Substitutions in a minibinder against an HxlR family regulator

The target is an HxlR family transcriptional regulator from Pseudomonadota.

Target sequence: MEPGSIDTDWREDCAPRRTMEIFATKWTSMILHTLHAQHGGAARNGVLLRSLPGISKKMLVQTLREMEDSGLIDRHVESTVPPAVEYSLTPLGRRFVDLVETVYAWGRANADALDQLQARATSRRNR

Starting binder sequence: MDAMEEFLANEEFAMTALREALKYYDENAEYIEEMVEAFIRALEAFKRGEDLDKAIDRERERLAREYGGDAAYSFEDLVMLAFEYAEKKAQ

In silico complex, binder last:
């Protein structure tokens, strides 16, 4: 794409659409943030589980596999006794952390607008 | 139940997942028998209708009280390895 032009062709597999997949569940962005903010970019799966109140073990396993398949994290087995599975941010994962932090900052700056969205959604369900 | 939970509801499949997870452990690793017994108790509770995550958490807490935090963490690792296997096989 040349500088200054805008790609107006949308496809199911385009880069903007693939970027938005990180928000398909709240857990992907939360895992990225948690790895970066609390664990220096890497954590054992049990540490992640305890760092994410409300996530089920099955949801964590599924989300981590999807993130690994997407190239956001790397999985490896530590050579400790007992062994442990550790996940670490890739360079791509770190770039996505920057995106997540931008979205979080926007959310904080626009909390009143987000409250209006929630109020409207609740009102529609109660009708 | 999701596909992973359906896999683990089958006794033979669940024991296979446990055996595969145990391959990551040295035969001299501490608390192996206690962790295996805890996993089996959690699976039995799950088959009786208890939520699997709740059953696992109860066993983790019991191991923490009886053997300490290291045993509880090791149990969580074992469970996650077994769940990874089950998730792969359920695909």
């Amino acid at each position: 794409m040349e500088p200054g032009s805008i790609d107006t062709d949308w496809r199911e597999d385009c880069a903007p659409r693939r970027t938005m997949e990180i928000f398909a569940t709240k857990w992907t962005s939360m895992i990225l943030h948690t790895l970066h903010a609390q664990h220096g970019g890497a954590a054992r799966n049990g540490v992640l589980l305890r760092s994410l109140p409300g996530i089920s073990k099955k949801m964590l396993v599924q989300t981590l596999r999807e993130m690994e398949d997407s190239g956001l994290i790397d999985r490896h087995v530590e050579s400790t006794v007992p062994p442990a599975v550790e996940y670490s941010l890739t360079p791509l994962g770190r770039r996505f952390v920057d995106l997540v932090e931008t979205v979080y900052a926007w959310g904080r700056a626009n909390a009143d607008a987000l409250d209006q969205l929630q109020a409207r959604a609740t009102s529609r369900r109660n009708r | 139940m999701d596909a992973m939970e359906e896999f683990l509801a089958n006794e033979e499949f669940a024991m296979t997942a446990l055996r595969e997870a145990l391959k990551y452990y040295d035969e001299n690793a501490e608390y192996i028998e206690e962790m295996v017994e805890a996993f089996i108790r959690a699976l039995e509770a799950f088959k009786r209708g208890e939520d699997l995550d709740k059953a696992i958490d109860r066993e983790r807490e019991r191991l923490a009280r009886e053997y300490g935090g290291d045993a509880a963490y090791s149990f969580e690792d074992l469970v996650m390895l077994a769940f990874e296997y089950a998730e792969k096989k359920a695909q």

All structures and binding outcomes here are computed predictions, and none has been measured in an experiment.

Trial 1. Problem: Hypothetically, would p.Asp70Ala, in helix 5, make the starting binder worse at binding the target or better? Solution: Neither, by prediction. Neither aspartate nor alanine keeps a lasting hold on the target, so this charge seems dispensable. The binder's Lys88 comes to rest against target Arg65, without evident benefit. The starting design remains the parent, the design on which the next substitution is made.

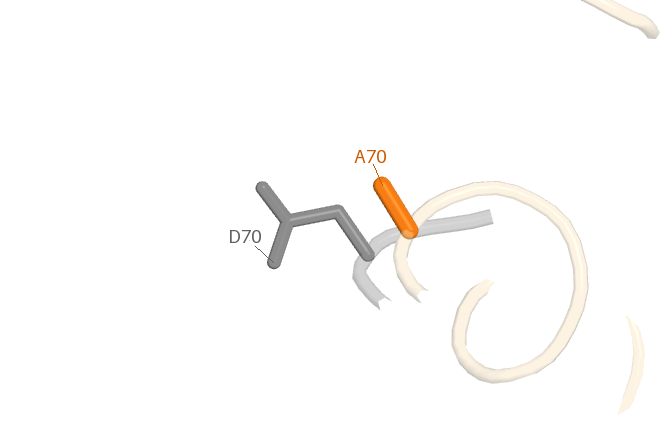
The binder's p.Asp70Ala, with the old side chain gray and the new one orange; target residues, blue in these close-ups, are too distant to appear here. The close-ups each come from a single predicted structure, whose polar contacts are dashed; only those that persist from model to model count as bonds in the text.

Trial 2. Problem: Would p.Glu84Leu, in helix 5, be a step backward for this binder? Solution: Yes, predicted binding worsens. The parent's glutamate forms a salt bridge with target Arg75 and a hydrogen bond with target Tyr87, both on strands. Leucine can make neither bond, which probably explains the setback, although the variant cannot be placed reliably enough to read its contacts. The parent is kept.

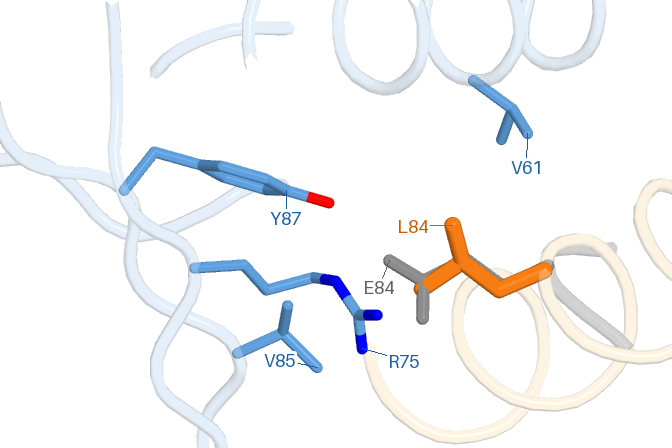
The site of p.Glu84Leu, with target Val61, Arg75, Val85 and Tyr87.

Trial 3. Problem: Suppose p.Glu87Asp were introduced into the binder's helix 5. What would happen to its binding? Solution: It is predicted to improve greatly. Like glutamate, aspartate lies against target Val61 and Arg65 and forms a salt bridge with the arginine. The binder's Gln91 now touches Arg65 too. The shorter acid may let this end of the helix sit more snugly, though such similar contacts hardly explain so large a gain. This variant becomes the parent.

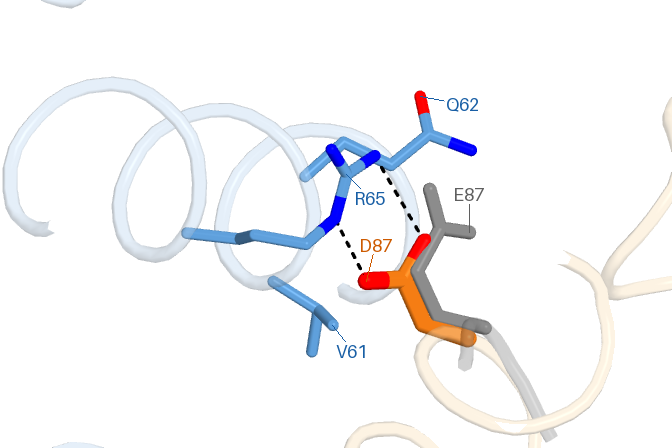
The site of p.Glu87Asp, with target Val61, Gln62 and Arg65.

Trial 4. Problem: In the computational model, does p.Asp87Tyr, at the same position, tighten or loosen the complex with the target? Solution: It loosens the modelled complex considerably. Tyrosine touches target Val61, Gln62 and Arg65 but gives up the salt bridge. Binder Phe83 gains contact with target Val61, while binder Asp2, Tyr24 and Glu76 lose their links to target Gln62, Val85 and Arg50, respectively. A bulky neutral ring seems a poor replacement for a compact acid. Asp87 stays.

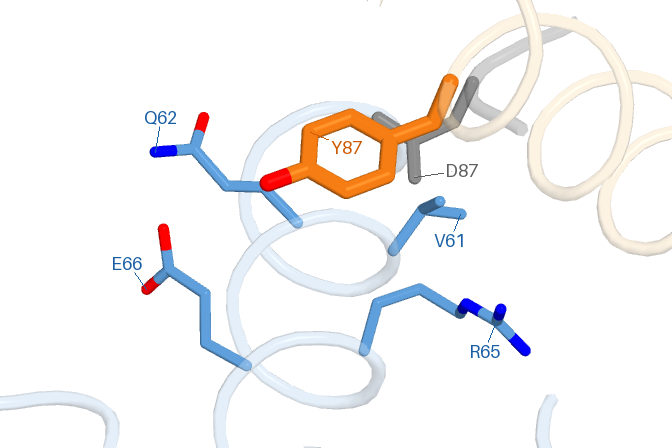
The site of p.Asp87Tyr, with target Val61, Gln62, Arg65 and Glu66.

Trial 5. Problem: Would the binder be expected to bind better or worse after p.Glu5Lys, in helix 1? Solution: Much worse, the prediction says. Glutamate lies along target Lys58 and pairs with its charge, whereas lysine finds no stable partner, plausibly because like charges repel. Binder Asp2 also loses its hydrogen bond to target Gln62, and binder Glu76 its packing against target Arg50. The parent keeps Glu5.

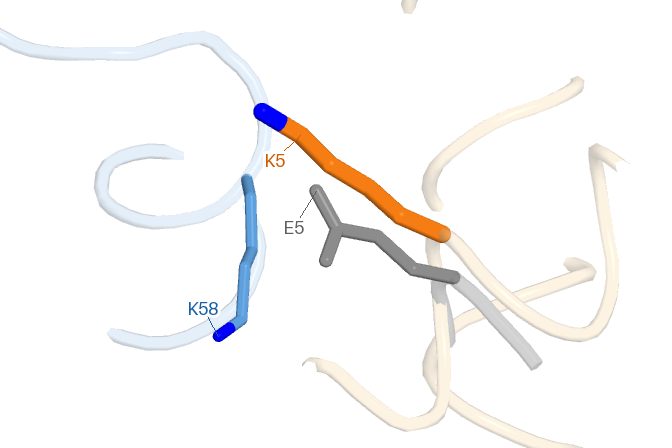
The site of p.Glu5Lys, with target Lys58.

Trial 6. Problem: Hypothetically, would p.Glu84Asp, in helix 5, make this binder worse at binding the target or better? Solution: Worse, by prediction. Aspartate preserves the salt bridge with target Arg75, but not glutamate's hydrogen bonds to target Asn45 and Tyr87 or its contact with target Val61. Among other shifts, binder Asp77 switches from target Arg44 to Arg50, and binder Leu81 leaves target Val85. Reach apparently matters here as well as charge. Glu84 stays.

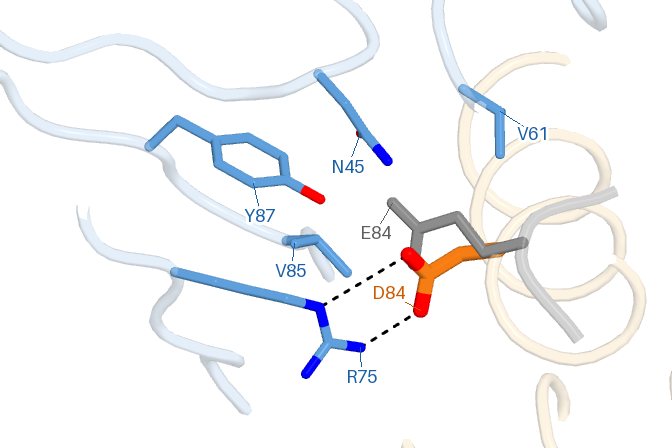
The site of p.Glu84Asp, with target Asn45, Val61, Arg75, Val85 and Tyr87.

Trial 7. Problem: Would p.Asp53Phe, in helix 4, be a step backward for this binder? Solution: Yes, predicted binding worsens sharply. Aspartate nestles against target Ser56 and hydrogen-bonds to the backbone of target Lys57. Small polar side chains suit such exposed backbone near the start of a helix. Phenylalanine cannot form that bond and may crowd the site, but the variant's position is too uncertain to confirm this. The substitution is dropped.

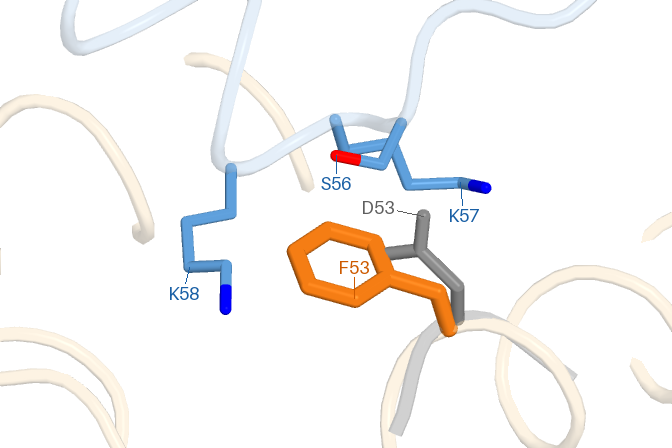
The p.Asp53Phe variant laid onto the parent's pose, with target Ser56, Lys57 and Lys58.

Trial 8. Problem: Suppose p.Tyr24Phe were introduced into the binder's helix 2. What would happen to its binding? Solution: Little change is predicted. Removing the hydroxyl costs a hydrogen bond to target Arg75, but the ring still covers target Val77, Pro83 and Val85. This suggests that the nonpolar contact is the useful part. With no clear gain, the parent retains Tyr24.

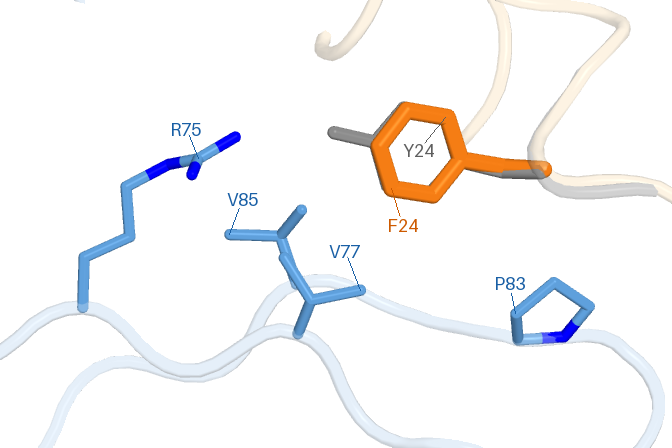
The site of p.Tyr24Phe, with target Arg75, Val77, Pro83 and Val85.

Trial 9. Problem: In the computational model, does p.Tyr25Leu, in the loop after helix 2, tighten or loosen the complex? Solution: It tightens the modelled complex considerably. Tyrosine rests against target Pro83, while leucine only grazes target Pro82. Binder Glu76 gains contact with target Leu49, and binder Asp77 a salt bridge with target Arg50, although binder Tyr24 leaves target Val77 and binder Met80 leaves target Val61. Leucine's own contact cannot account for the gain; perhaps removing the ring lets helix 5 settle differently. This variant, carrying Leu25 and Asp87, becomes the parent.

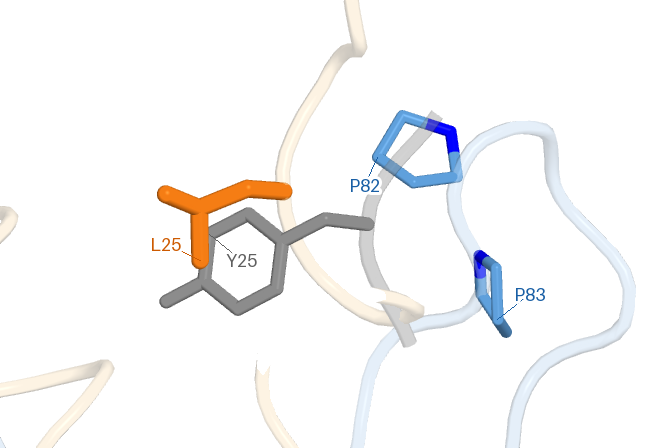
The site of p.Tyr25Leu, with target Pro82 and Pro83.

Trial 10. Problem: Would this new parent be expected to bind better or worse after p.Glu84Leu, in helix 5? Solution: Much worse, the prediction says. Leucine touches target Val61 but forfeits glutamate's bonds to target Arg75 and Tyr87. Binder Met80 and Phe83 also reach Val61, while binder Asp53 loses its salt bridge with target Lys57. The added nonpolar contact apparently cannot make up for the missing polar bonds. Glu84 stays.

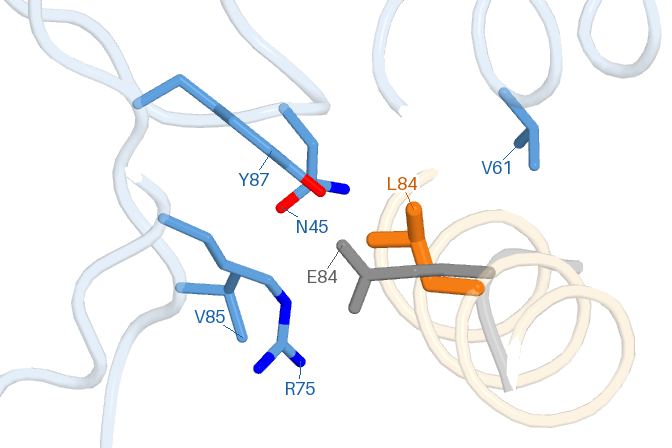
The site of p.Glu84Leu, with target Asn45, Val61, Arg75, Val85 and Tyr87.

Trial 11. Problem: Hypothetically, would p.Tyr24Glu, in helix 2, make this binder worse at binding the target or better? Solution: Far worse, by prediction. Glutamate gains a salt bridge with target Arg75 but abandons the ring's contacts with target Pro83 and Val85. Despite some new packing elsewhere, binder Glu76 and Asp77 lose contacts around target Leu49 and Arg50. Since phenylalanine is tolerated here, the likely need is to cover a nonpolar patch, which an acid does poorly. Tyr24 stays.

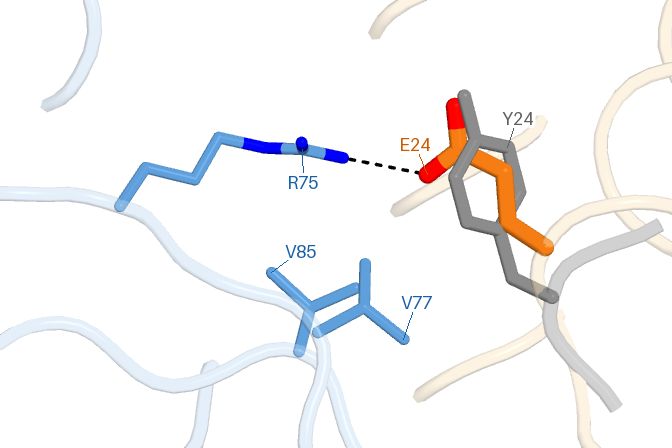
The site of p.Tyr24Glu, with the parent laid onto the new pose beside target Arg75, Val77 and Val85.

Trial 12. Problem: Would p.Asp70Ala, in helix 5, be a step backward for the current parent? Solution: No, the prediction is more like standing still. As in the starting design, neither side chain engages the target consistently, so the position seems to lie outside the working interface. The parent is unchanged.

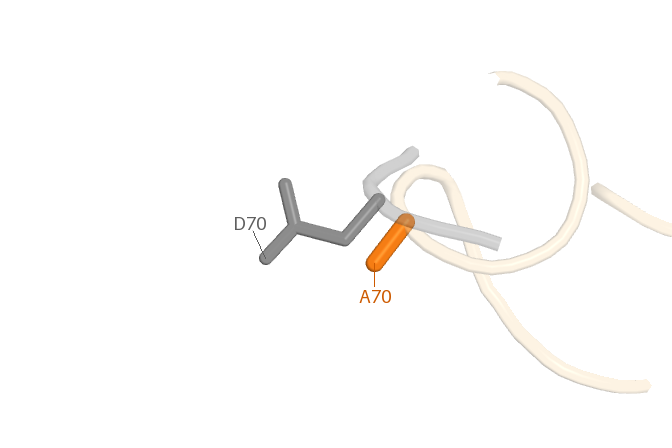
The site of p.Asp70Ala, with no target residue near enough to draw.

Trial 13. Problem: Suppose p.Asp57Gln were introduced into the binder's helix 4. What would happen to its binding? Solution: It is predicted to weaken greatly. The binder's Asp57 forms a salt bridge with the target's Lys57. Glutamine is polar but longer and uncharged, and the variant has no dependable bound arrangement. The lost charge pair is the likeliest cause. The aspartate is retained.

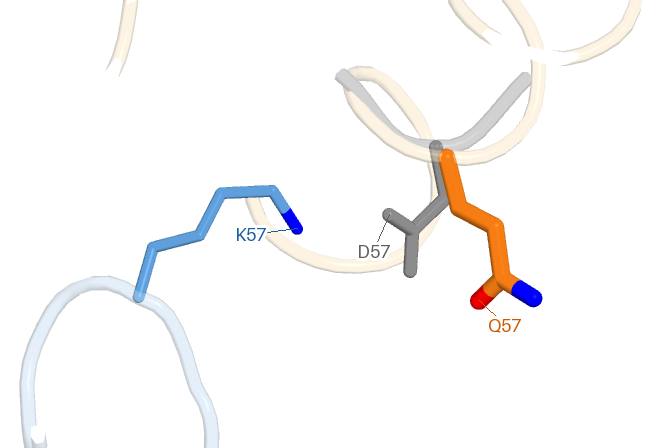
The p.Asp57Gln variant laid onto the parent's pose, with target Lys57.

Trial 14. Problem: In the computational model, does p.Leu81Ser, in helix 5, tighten or loosen the complex? Solution: It loosens the modelled complex. Leucine makes a hydrophobic contact with target Val85, whereas serine merely brushes target Asn45. Binder Asp2 also slips away from target Lys58. Serine is probably too small and polar to cover the valine. Leu81 stays.

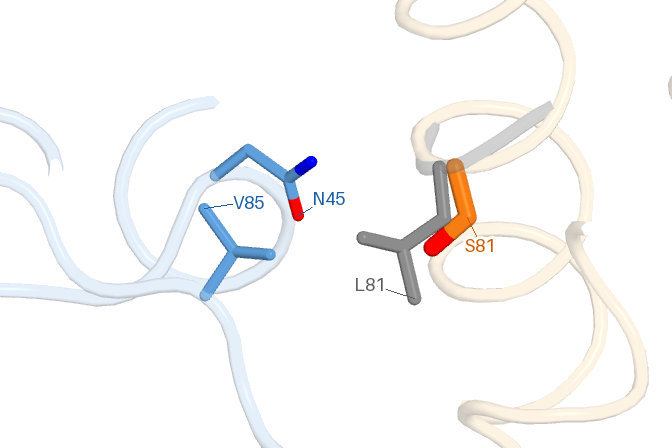
The site of p.Leu81Ser, with target Asn45 and Val85.

Trial 15. Problem: Would the binder be expected to bind better or worse after p.Phe83Gln, in helix 5? Solution: Much worse, the prediction says. Phenylalanine lies against target Lys57, whose long hydrocarbon stem suits a broad nonpolar face. Glutamine offers no such face, and might also support the binder's fold less well. The variant's placement is too doubtful to separate these possibilities. Phe83 stays.

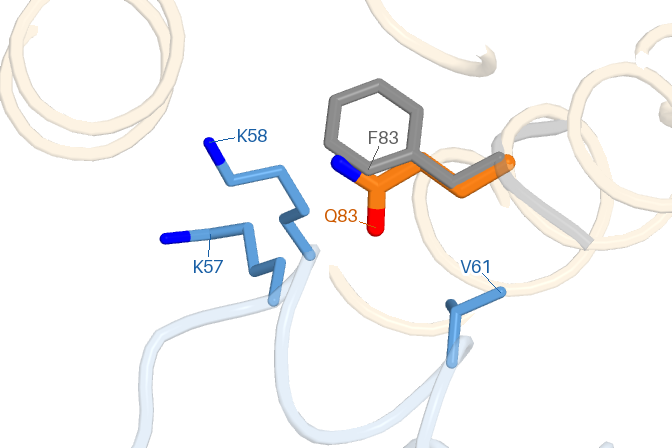
The p.Phe83Gln variant laid onto the parent's pose, with target Lys57, Lys58 and Val61.

Trial 16. Problem: Hypothetically, would p.Asp87Glu, which restores the starting residue in helix 5, make this binder worse or better? Solution: Far worse, by prediction. Aspartate touches target Val61 and pairs with target Arg65; with glutamate, no convincing complex emerges. Both carry the same charge, so, as in trial 3, the shorter side chain appears to fit better. Asp87 is retained.

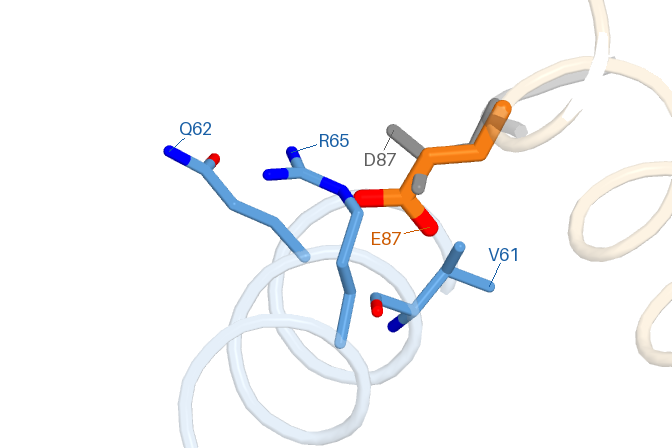
The p.Asp87Glu variant laid onto the parent's pose, with target Val61, Gln62 and Arg65.

Trial 17. Problem: Would p.Met80Gln, in helix 5, be a step backward for this binder? Solution: Yes, predicted binding worsens sharply. Methionine fits among target Asn45, Leu49, Lys57 and Leu60. Glutamine is similar in size, but its amide is probably costly to bury beside the leucines. That remains an inference, since the variant does not dock reliably. Met80 stays.

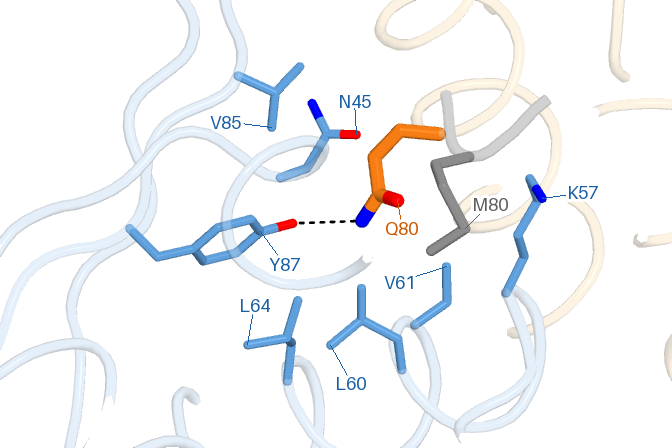
The site of p.Met80Gln, with target residues including Asn45, Lys57, Leu60 and Val61.

Trial 18. Problem: Suppose p.Glu84Asp were introduced into the current parent's helix 5. What would happen to its binding? Solution: It is predicted to weaken. This time aspartate keeps both the salt bridge with target Arg75 and the hydrogen bond to target Tyr87, and binder Met80 gains a backbone hydrogen bond with target Asn45. Only glutamate, however, also lies snugly against Arg75. The contacts explain the decline only partly, but the longer acid is again favored and is kept.

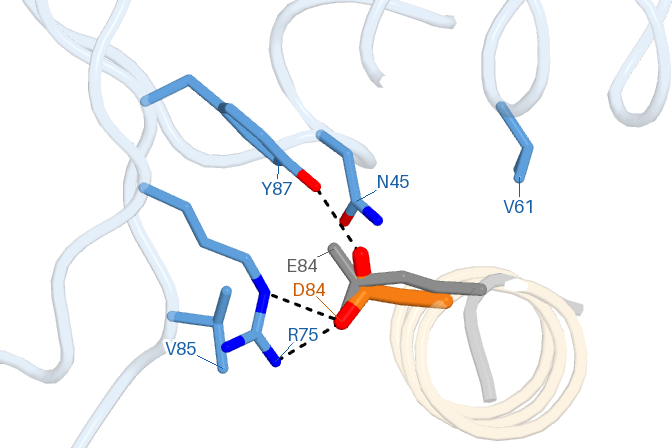
The site of p.Glu84Asp, with target Asn45, Val61, Arg75, Val85 and Tyr87.

Trial 19. Problem: In the computational model, does p.Lys23Trp, in helix 2, tighten or loosen the complex? Solution: It loosens the modelled complex considerably. Lysine only skims target Pro82 and Pro83, and the tryptophan variant cannot be positioned with confidence. The large ring may crowd this loop, but such faint starting contacts leave the cause unclear. Lys23 stays.

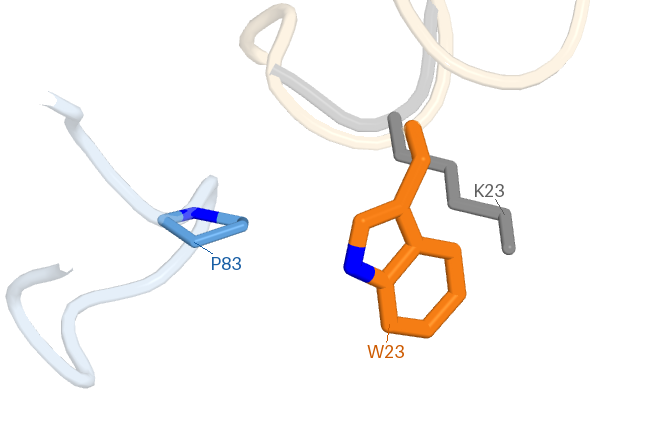
The p.Lys23Trp variant laid onto the parent's pose, with target Pro83.

The best design overall carries p.Tyr25Leu and p.Glu87Asp. It has a confidently modelled interface and is predicted to bind far better than the starting design.

Final binder sequence: MDAMEEFLANEEFAMTALREALKYLDENAEYIEEMVEAFIRALEAFKRGEDLDKAIDRERERLAREYGGDAAYSFEDLVMLAFEYADKKAQ

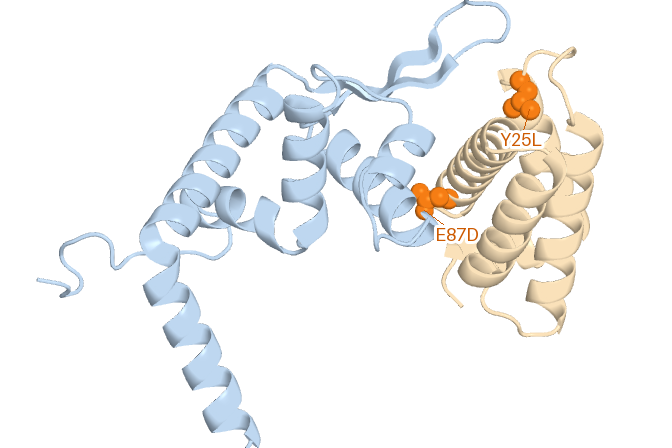
The whole final complex, with the target pale blue, the binder pale orange and the side chains that differ from the start as orange spheres.

For this target, the predictions favor a nonpolar center surrounded by well-placed acids, with the binder's helix 5 carrying much of the interface. Binder Met80 sits against target Leu49 and Leu60, Leu81 against target Val85, and Phe83 against target Lys57. A ring at binder position 24, tyrosine or phenylalanine, suits the patch around target Pro83 and Val85.

Among the acids, binder Glu5 meets target Lys58, while binder Asp53 and Asp57 meet target Lys57. Binder Glu76 and Asp77 pair with target Arg50, though neither is tested by substitution. Length matters too: the predictions favor glutamate at binder position 84, facing target Arg75 and Tyr87, but aspartate at binder position 87, facing target Arg65.

Beside the target's proline loop, leucine is favored over tyrosine at binder position 25, while binder position 70 accepts aspartate or alanine equally. The predictions argue against neutralizing or reversing the tested interface acids, making the nonpolar contacts polar, or placing bulky rings at binder positions 23, 53 and 87.